Q: Which surface of the target does the binder cover?

A: A strand and the helix beside it, near the C-terminal end of a DNA-deoxyinosine glycosylase from an uncultured Campylobacter species. Every structure and outcome here is computed, and no binding has been measured.

Q: The target reads: MNSFKYQKDDKQYETEFVKHPFNPVYDENSKILILGSFPPPSSEKHGFYYGHKNNNFWKNLAEILKSEILHDTPEAKREFLYKHKIALWDIIKSCVKKRGSSSDSDIILSSITPNDIPSLLQKAPNIKAIITTGNLASKIYKKHYEGFLRENCPLHICICSSSKRNQKRNFKDELEQTLKIITKSVKSYI

The 65-residue minibinder starts as: QYVNDKYSIPPSIGSKGKIWVAVFKGNNAEALDLKDAAKKLGISEKELKKIVKKMMIEEEKEKNQ

Backbone model:
Amino acid sequence: MNSFKYQKDDKQYETEFVKHPFNPVYDENSKILILGSFPPPSSEKHGFYYGHKNNNFWKNLAEILKSEILHDTPEAKREFLYKHKIALWDIIKSCVKKRGSSSDSDIILSSITPNDIPSLLQKAPNIKAIITTGNLASKIYKKHYEGFLRENCPLHICICSSSKRNQKRNFKDELEQTLKIITKSVKSYI
Amino acid sequence: QYVNDKYSIPPSIGSKGKIWVAVFKGNNAEALDLKDAAKKLGISEKELKKIVKKMMIEEEKEKNQ
């Protein structure tokens, strides 16, 4: 068991070391990368990104793009992403977190090993925009990959997390608006 | 499109008619509604609405030219 004792305030929590369970979804035609922080335990149980039946990520994306995902399978979701030239990953490769937590706030920040985003961008050189979802993914991206010092750095747009409900910010609205902004800013997009 | 020396704002209208703007710092941006954008830019929402309306009018004129 790869767990450790962790004290926060006056409480102890059991922690665990976790590795990102999914490969990135991309191909050479991908133009936009959607980049979260780390999947909750329910996504691994269901075998793909945003796989819990109560997560509206796939429904929202299909509605925004006015396109149907034909089956509720990882294969159909990958084909949908390829069709729309969208790549999908998370920025955390591994970390230590509170056992069983789905919350980014329970990740021990000093334990984070990020995924190799620069290598992905080399393999998918047509990615011209990166959408980070949630505060943690956005913070890590800016810290490690803020690109104004590099020629041809992708446009980076931060939006809220897909996992929050009844909050002031709306994930579907922000994703839809972000895709429109990217289209205005990148002529060769979809 | 440009509000001050540090930021630019390309406006957008959402599917429900709500105005959204991108607030840029370098190559990083946030897509925000007018209230949150005004707070981040340090100006009133009223002033931002005026700026965005002018931008949208000018954008429409350019498309018709």
């Amino acid at each position: 068991m790869n767990s450790f004792k962790y004290q926060k305030d006056d409480k102890q929590y059991e922690t665990e070391f976790v590795k990102h369970p999914f490969n990135p979804v991309y191909d050479e035609n991908s133009k936009i990368l959607i980049l979260g922080s780390f999947p909750p335990p329910s996504s691994e149980k269901h075998g793909f990104y945003y796989g819990h039946k109560n997560n509206n990520f796939w429904k929202n994306l299909a509605e925004i793009l006015k396109s149907e995902i034909l089956h509720d399978t990882p294969e159909a979701k990958r084909e949908f992403l390829y069709k729309h030239k969208i790549a999908l990953w998370d920025i955390i490769k591994s970390c230590v977190k509170k056992r069983g937590s789905s919350s980014d706030s329970d990740i021990i920040l000093s334990s984070i090993t990020p995924n190799d985003i620069p290598s992905l961008l080399q393999k998918a050189p047509n990615i011209k925009a990166i959408i980070t979802t949630g505060n943690l993914a956005s913070k890590i991206y800016k810290k490690h990959y803020e690109g104004f010092l590099r020629e041809n750095c992708p446009l980076h747009i931060c939006i809220c997390s897909s996992s929050k409900r009844n909050q002031k910010r709306n994930f579907k609205d922000e994703l839809e608006q972000t895709l429109k902004i990217i289209t205005k800013s990148v002529k060769s997009y979809i | 499109q440009y509000v001050n020396d540090k930021y630019s704002i390309p406006p957008s209208i959402g599917s429900k008619g709500k105005i959204w703007v991108a607030v840029f710092k370098g190559n990083n941006a946030e897509a925000l509604d007018l209230k949150d954008a005004a707070k981040k830019l340090g100006i009133s929402e009223k002033e931002l609405k005026k700026i965005v309306k002018k931008m949208m009018i000018e954008e429409e004129k350019e498309k018709n030219q």

Is the interaction likely to be reinforced by changing the binder's glutamate 30 to serine?

A: No, it is likely undermined. The edit removes a negative charge from the binder's fourth strand, but neither version can be placed reliably on the target, so no contacts explain why. The starting design remains the baseline, the best so far.

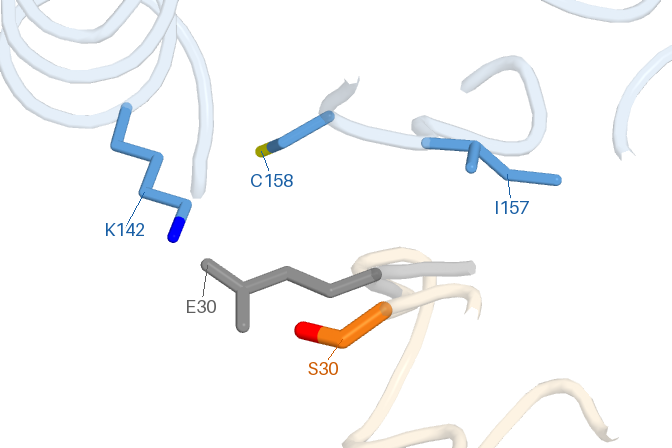
Glutamate 30 to serine near target Lys142, Ile157 and Cys158, with the old side chain gray, the new one orange and target residues blue. Throughout, dashed lines are the polar contacts of just the one model drawn; the text counts only contacts that most of the models share.

Q: Does a variant with proline 11 to tyrosine and alanine 31 to isoleucine gain or lose affinity?

A: It gains predicted affinity and becomes the baseline. The binder now has a definite position. Its Tyr11, in the second strand, makes a backbone hydrogen bond to target Lys184, while Ile31 rests against target Ile157, Thr178 and Ile181. A larger hydrophobic side chain plausibly suits that patch, though the credit cannot be divided between the edits.

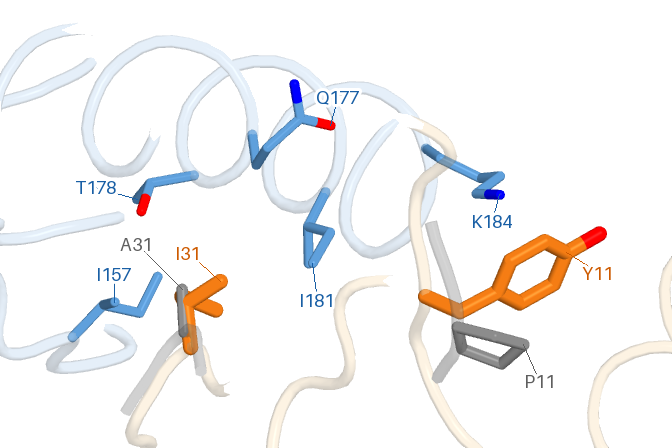
Proline 11 to tyrosine and alanine 31 to isoleucine, with target Ile157, Thr178, Ile181 and Lys184.

Q: Were the binder to carry serine 12 to glycine and isoleucine 13 to arginine, how would it fare?

A: Likely worse than the baseline. Ser12 hydrogen-bonds to target Gln177 and touches Lys180 and Ile181, whereas Ile13 only grazes the target. With both replaced, the binder's placement becomes uncertain. Losing the hydroxyl could be responsible, as could bringing a positive charge near target Lys180.

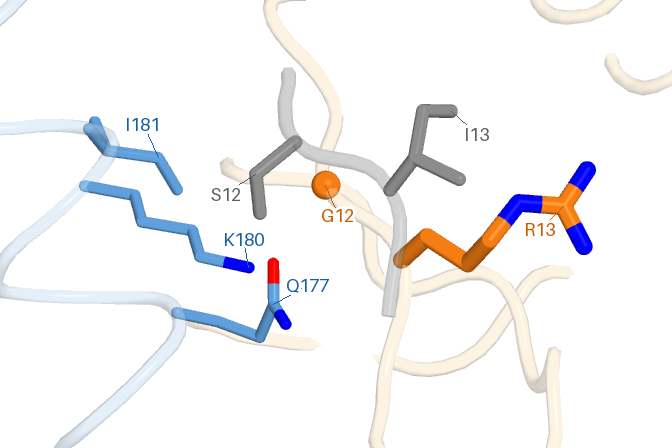
Serine 12 to glycine and isoleucine 13 to arginine, with target Gln177, Lys180 and Ile181.

Q: Are serine 12 to leucine and alanine 22 to aspartate likely to reinforce the interaction?

A: No, they likely undermine it badly, and again no reliable placement emerges. Leucine cannot make the serine's hydrogen bond to target Gln177. Ala22, in the third strand, lies against target Ile181, an unwelcoming neighbour for a charge. Either edit might do the damage.

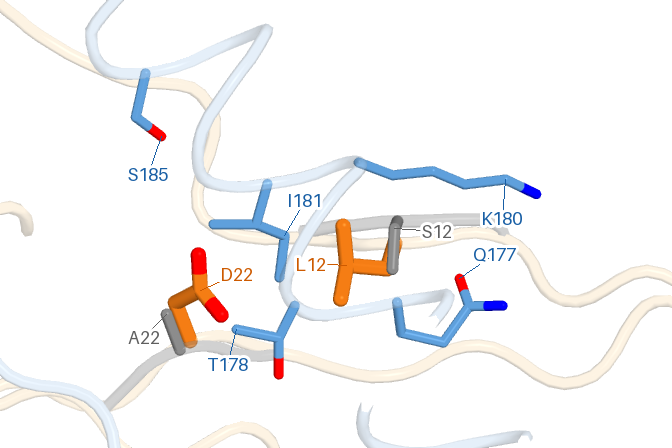
Serine 12 to leucine and alanine 22 to aspartate, laid onto the baseline's pose beside target Gln177, Lys180 and Ile181.

Q: Tell me whether the asparagine 28 to threonine variant gains or loses affinity.

A: It is predicted to gain a great deal, and becomes the baseline. Like the asparagine, Thr28 touches target Lys142 and His156 and hydrogen-bonds to the histidine, but a bond to Glu146 disappears. Binder Ile31 also shifts from target Ile157 and Thr178 toward Ile159 and Glu174. The contacts alone do not explain the gain; threonine's preference for strands may steady the binder's fourth strand.

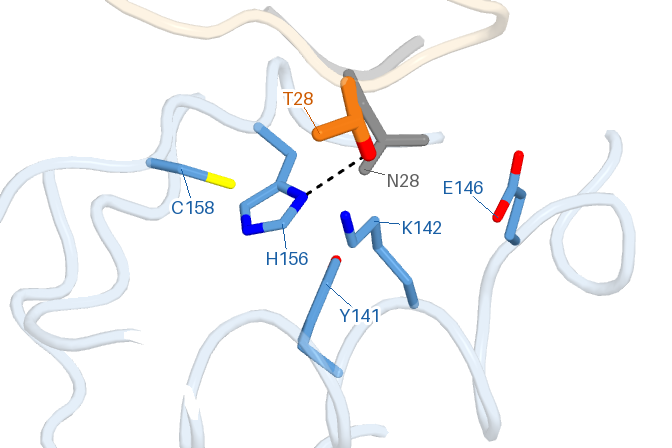
Asparagine 28 to threonine, with target Lys142, Glu146 and His156.

Q: How would the binder fare with tyrosine 11 to isoleucine and phenylalanine 24 to tyrosine?

A: Likely far worse than the baseline, with no dependable position on the target. In the baseline, Tyr11 has its backbone bond to target Lys184, and Phe24, in the third strand, leans on target Leu155. An added hydroxyl may suit that greasy contact poorly, or position 11 may need its ring.

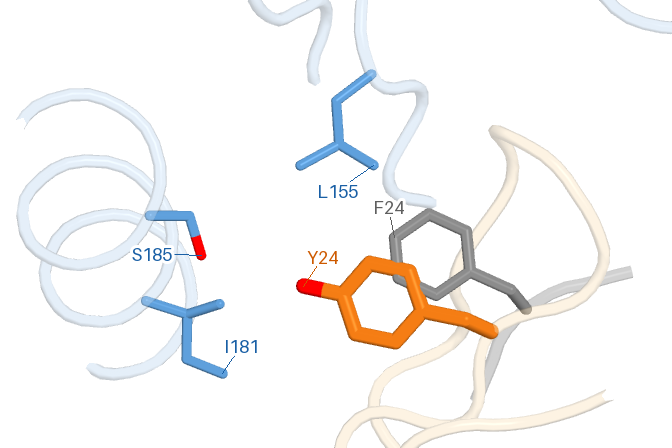
Phenylalanine 24 to tyrosine, with target Leu155, Ile181 and Ser185.

Q: Is the interaction likely to be reinforced by phenylalanine 24 to leucine with alanine 29 to valine?

A: No, it is likely much weakened. Leu24 loses steady contact with target Leu155. Val29 keeps the alanine's backbone bonds to target His156 and Cys158 and adds contact with Leu155 and Ile157, but binder Asn27 loses its bonds to target Pro154 and His156. Extra bulk may disturb the pairing of binder and target strands, although the lost ring could matter as much.

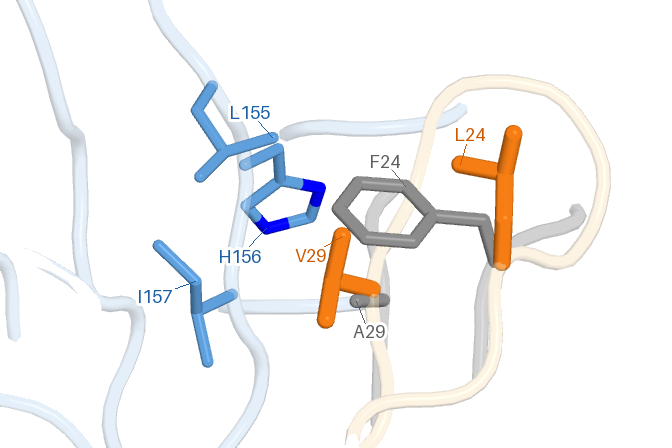
Phenylalanine 24 to leucine and alanine 29 to valine, with target Leu155, His156 and Ile157.

Q: Does proline 10 to aspartate gain or lose affinity?

A: It gains, according to the prediction, and is carried into the baseline. Pro10, in the second strand, only brushes target Ile181 and Ser185. Asp10 sits against Ile181, forms a salt bridge with Lys184 and hydrogen-bonds to Ser185. Elsewhere, binder Ile31 gains a backbone bond with target Cys158, and Asn27 bonds to the backbone of target Cys153. A polar side chain seems to suit this part of the helix, and removing proline may itself help the strand.

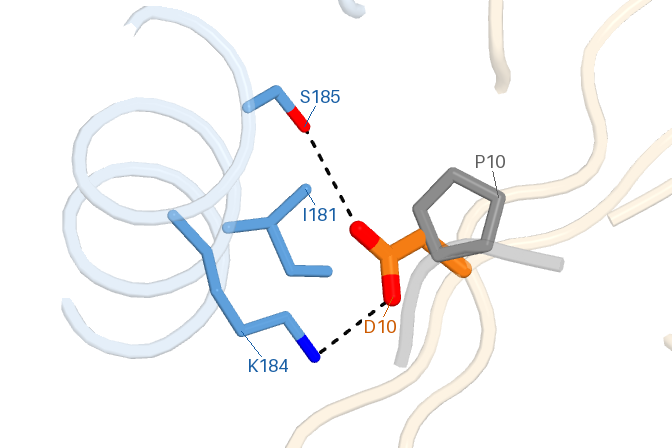
Proline 10 to aspartate, with target Ile181, Lys184 and Ser185.

Q: Were the binder to carry serine 12 to glutamine and isoleucine 31 to tyrosine, how would it compare?

A: Likely far below the baseline. Gln12 still touches target Gln177 but loses the hydrogen bond and the contact with Ile181. Tyr31 gains hydrogen bonding to target Thr178 while giving up the backbone bond with Cys158. Binder Trp20 also leaves target Asp173 and Glu174, and Tyr11 loses its bond to Lys184. Together, the larger side chains appear to displace their neighbours.

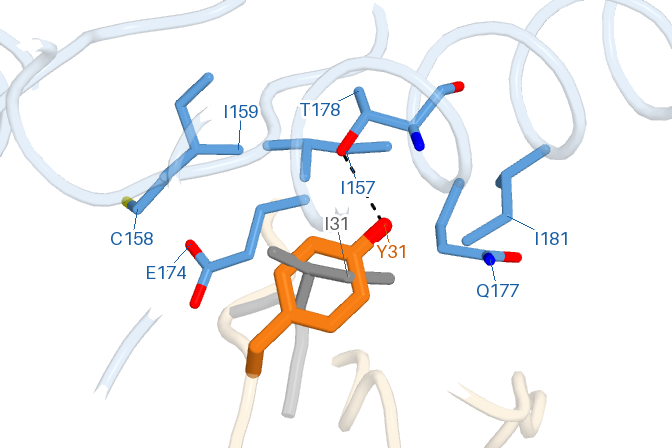
Isoleucine 31 to tyrosine, with target Cys158, Ile159, Glu174 and Thr178.

Q: Is alanine 29 to tryptophan likely to reinforce the interaction?

A: No, it likely undermines it severely. Trp29 retains the backbone bonds to target His156 and Cys158 and reaches Ile157, Thr178, Ile181 and Ile182. But binder Phe24 comes off target Leu155, Thr28 leaves Lys142, and Ile31 loses its bond with Cys158. As with valine, added contact accompanies a poorer outcome, suggesting that the binder seats best with a small residue here.

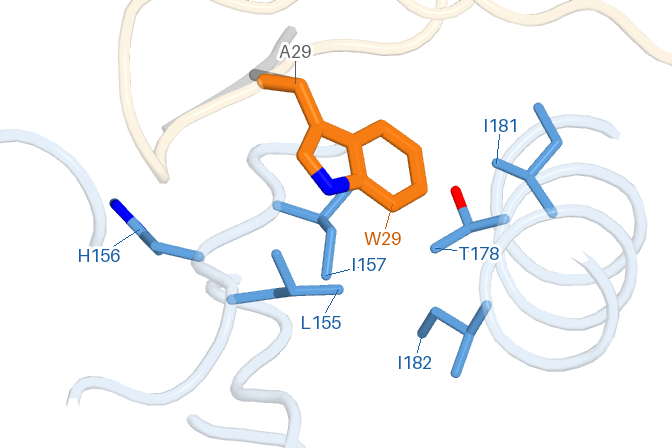
Alanine 29 to tryptophan, with target Ile157, Thr178, Ile181 and Ile182.

Q: Tell me whether aspartate 10 to glutamine gains or loses affinity.

A: Neither; predicted affinity is about unchanged, and the baseline keeps Asp10. Gln10 touches target Ile181 and Lys184 without the salt bridge or the bond to Ser185. The charge therefore looks dispensable, and the earlier gain may owe more to replacing proline.

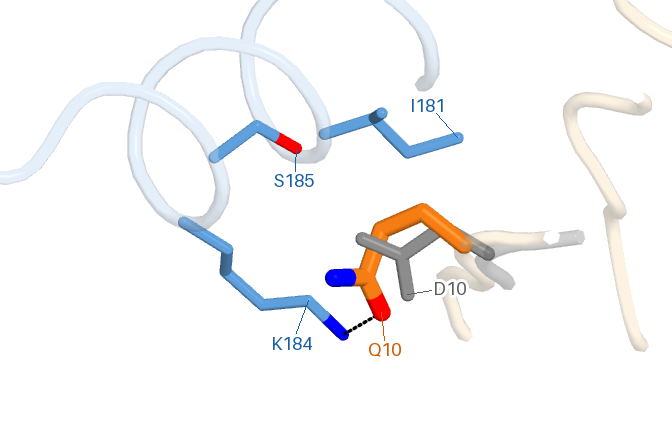
Aspartate 10 to glutamine, with target Ile181, Lys184 and Ser185.

Q: How would the binder fare with aspartate 36 to proline?

A: Likely on par with the baseline, which stays. This position lies in the binder's first helix, and neither residue holds a lasting contact with the target. Proline often disrupts helices, but seems tolerated here.

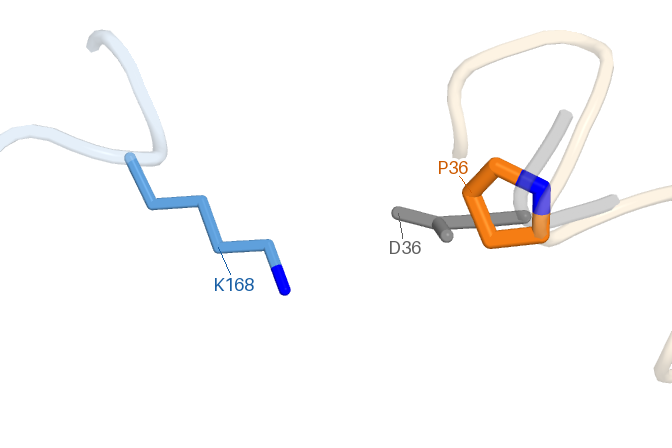
Aspartate 36 to proline, with target Lys168.

Q: Is the interaction likely to be reinforced by tyrosine 11 to phenylalanine?

A: No, it is likely left as is, and Tyr11 stays. Phe11 preserves the backbone bond to target Lys184, so the hydroxyl appears unnecessary. Binder Glu59 gains contact with that lysine, while Thr28 loses contact with target Lys142.

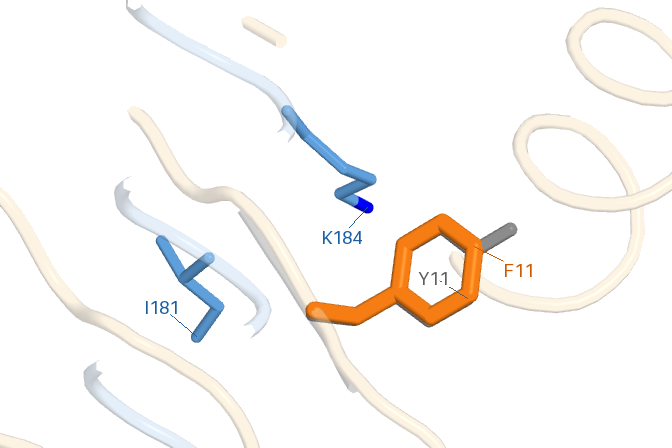
Tyrosine 11 to phenylalanine, with target Ile181 and Lys184.

Q: Does isoleucine 31 to leucine gain or lose affinity?

A: Neither, in the prediction, so Ile31 remains. Leucine makes the same backbone bond with target Cys158 and the same contacts with Ile159 and Glu174. At this size, the branching of the hydrophobic side chain seems to matter little.

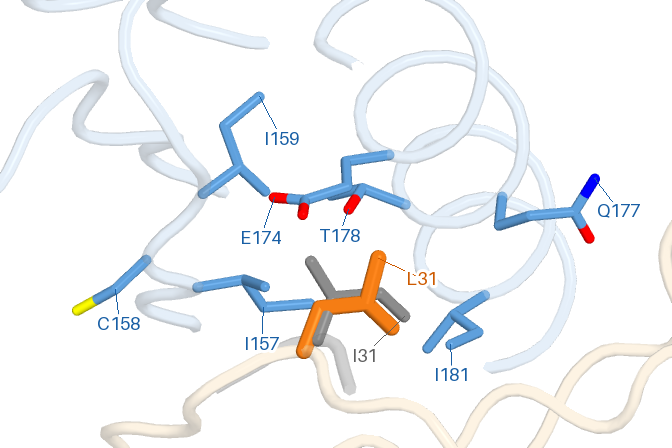
Isoleucine 31 to leucine, with target Cys158, Ile159 and Glu174.

Q: Were the binder to carry serine 12 to aspartate, how would it fare?

A: Likely far worse than the baseline. Asp12 forms a salt bridge with target Lys180 and still touches Ile181, but abandons Gln177. Binder Asp10 loses contact with target Ile181, Thr28 with Lys142, and Ile31 loses its bond with Cys158. Every replacement of Ser12 comes with a poorer prediction, and this one stands alone, suggesting that a small hydroxyl side chain bonded to Gln177 fits particularly well.

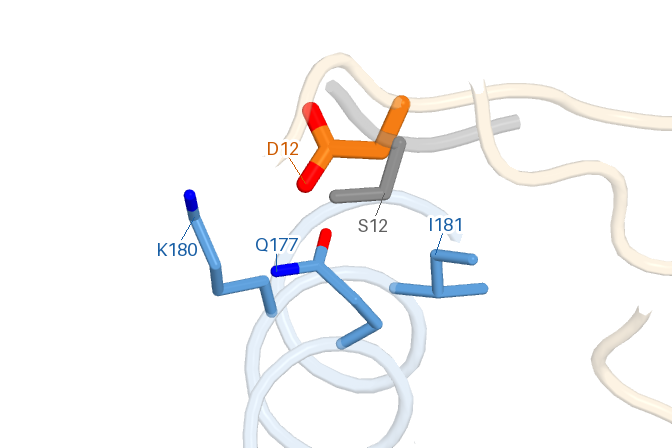
Serine 12 to aspartate, with target Gln177, Lys180 and Ile181.

Q: Is asparagine 27 to arginine likely to reinforce the interaction?

A: No, it likely makes little difference, and Asn27 stays. From this binder loop, arginine keeps the bond to the backbone of target Cys153 and the backbone pairing with His156. It drops the bond to Pro154, which appears expendable.

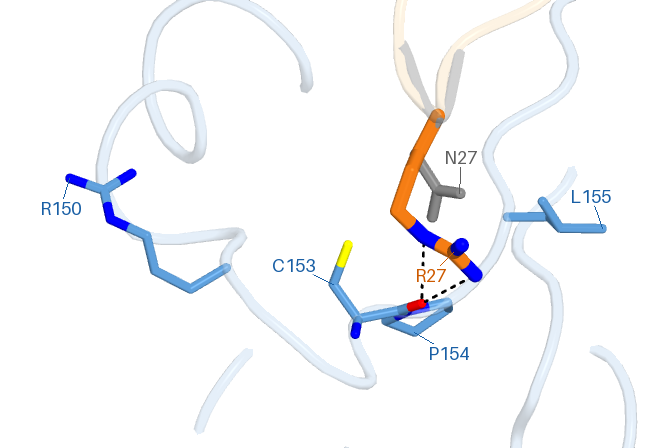
Asparagine 27 to arginine, with target Cys153, Pro154 and Leu155.

Q: Which design comes out best overall?

A: The one combining proline 10 to aspartate, proline 11 to tyrosine, asparagine 28 to threonine and alanine 31 to isoleucine. It is predicted to bind far better than the start, with a confidently modelled interface.

Its sequence is: QYVNDKYSIDYSIGSKGKIWVAVFKGNTAEILDLKDAAKKLGISEKELKKIVKKMMIEEEKEKNQ

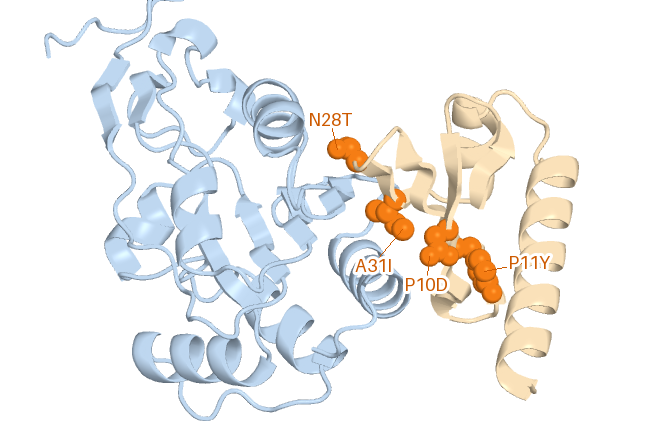
The final complex, with the target pale blue, the binder pale orange and side chains that differ from the start as orange spheres.

Q: What does this target want from a binder?

A: The predictions favor a strand paired backbone to backbone with target His156 and Cys158, through binder positions 27, 29 and 31. They prefer threonine at 28, small alanine at 29, and isoleucine or leucine at 31 against target Ile159. Phe24 covers target Leu155, though it is never changed on its own.

Along the target helix, they favor serine at binder position 12 for Gln177, aspartate or glutamine at 10 near Ile181 and Lys184, and tyrosine or phenylalanine at 11. Binder Trp20 lies against target Asp173, Glu174 and Gln177, Ala22 meets Ile181, and Glu59 forms a salt bridge with Lys184, but no variant isolates their contributions.

The predictions argue against proline at 10, bulk at 29 and replacing Ser12. On this surface, a new salt bridge or hydrophobic contact is a poor trade when it unsettles the contacts around it.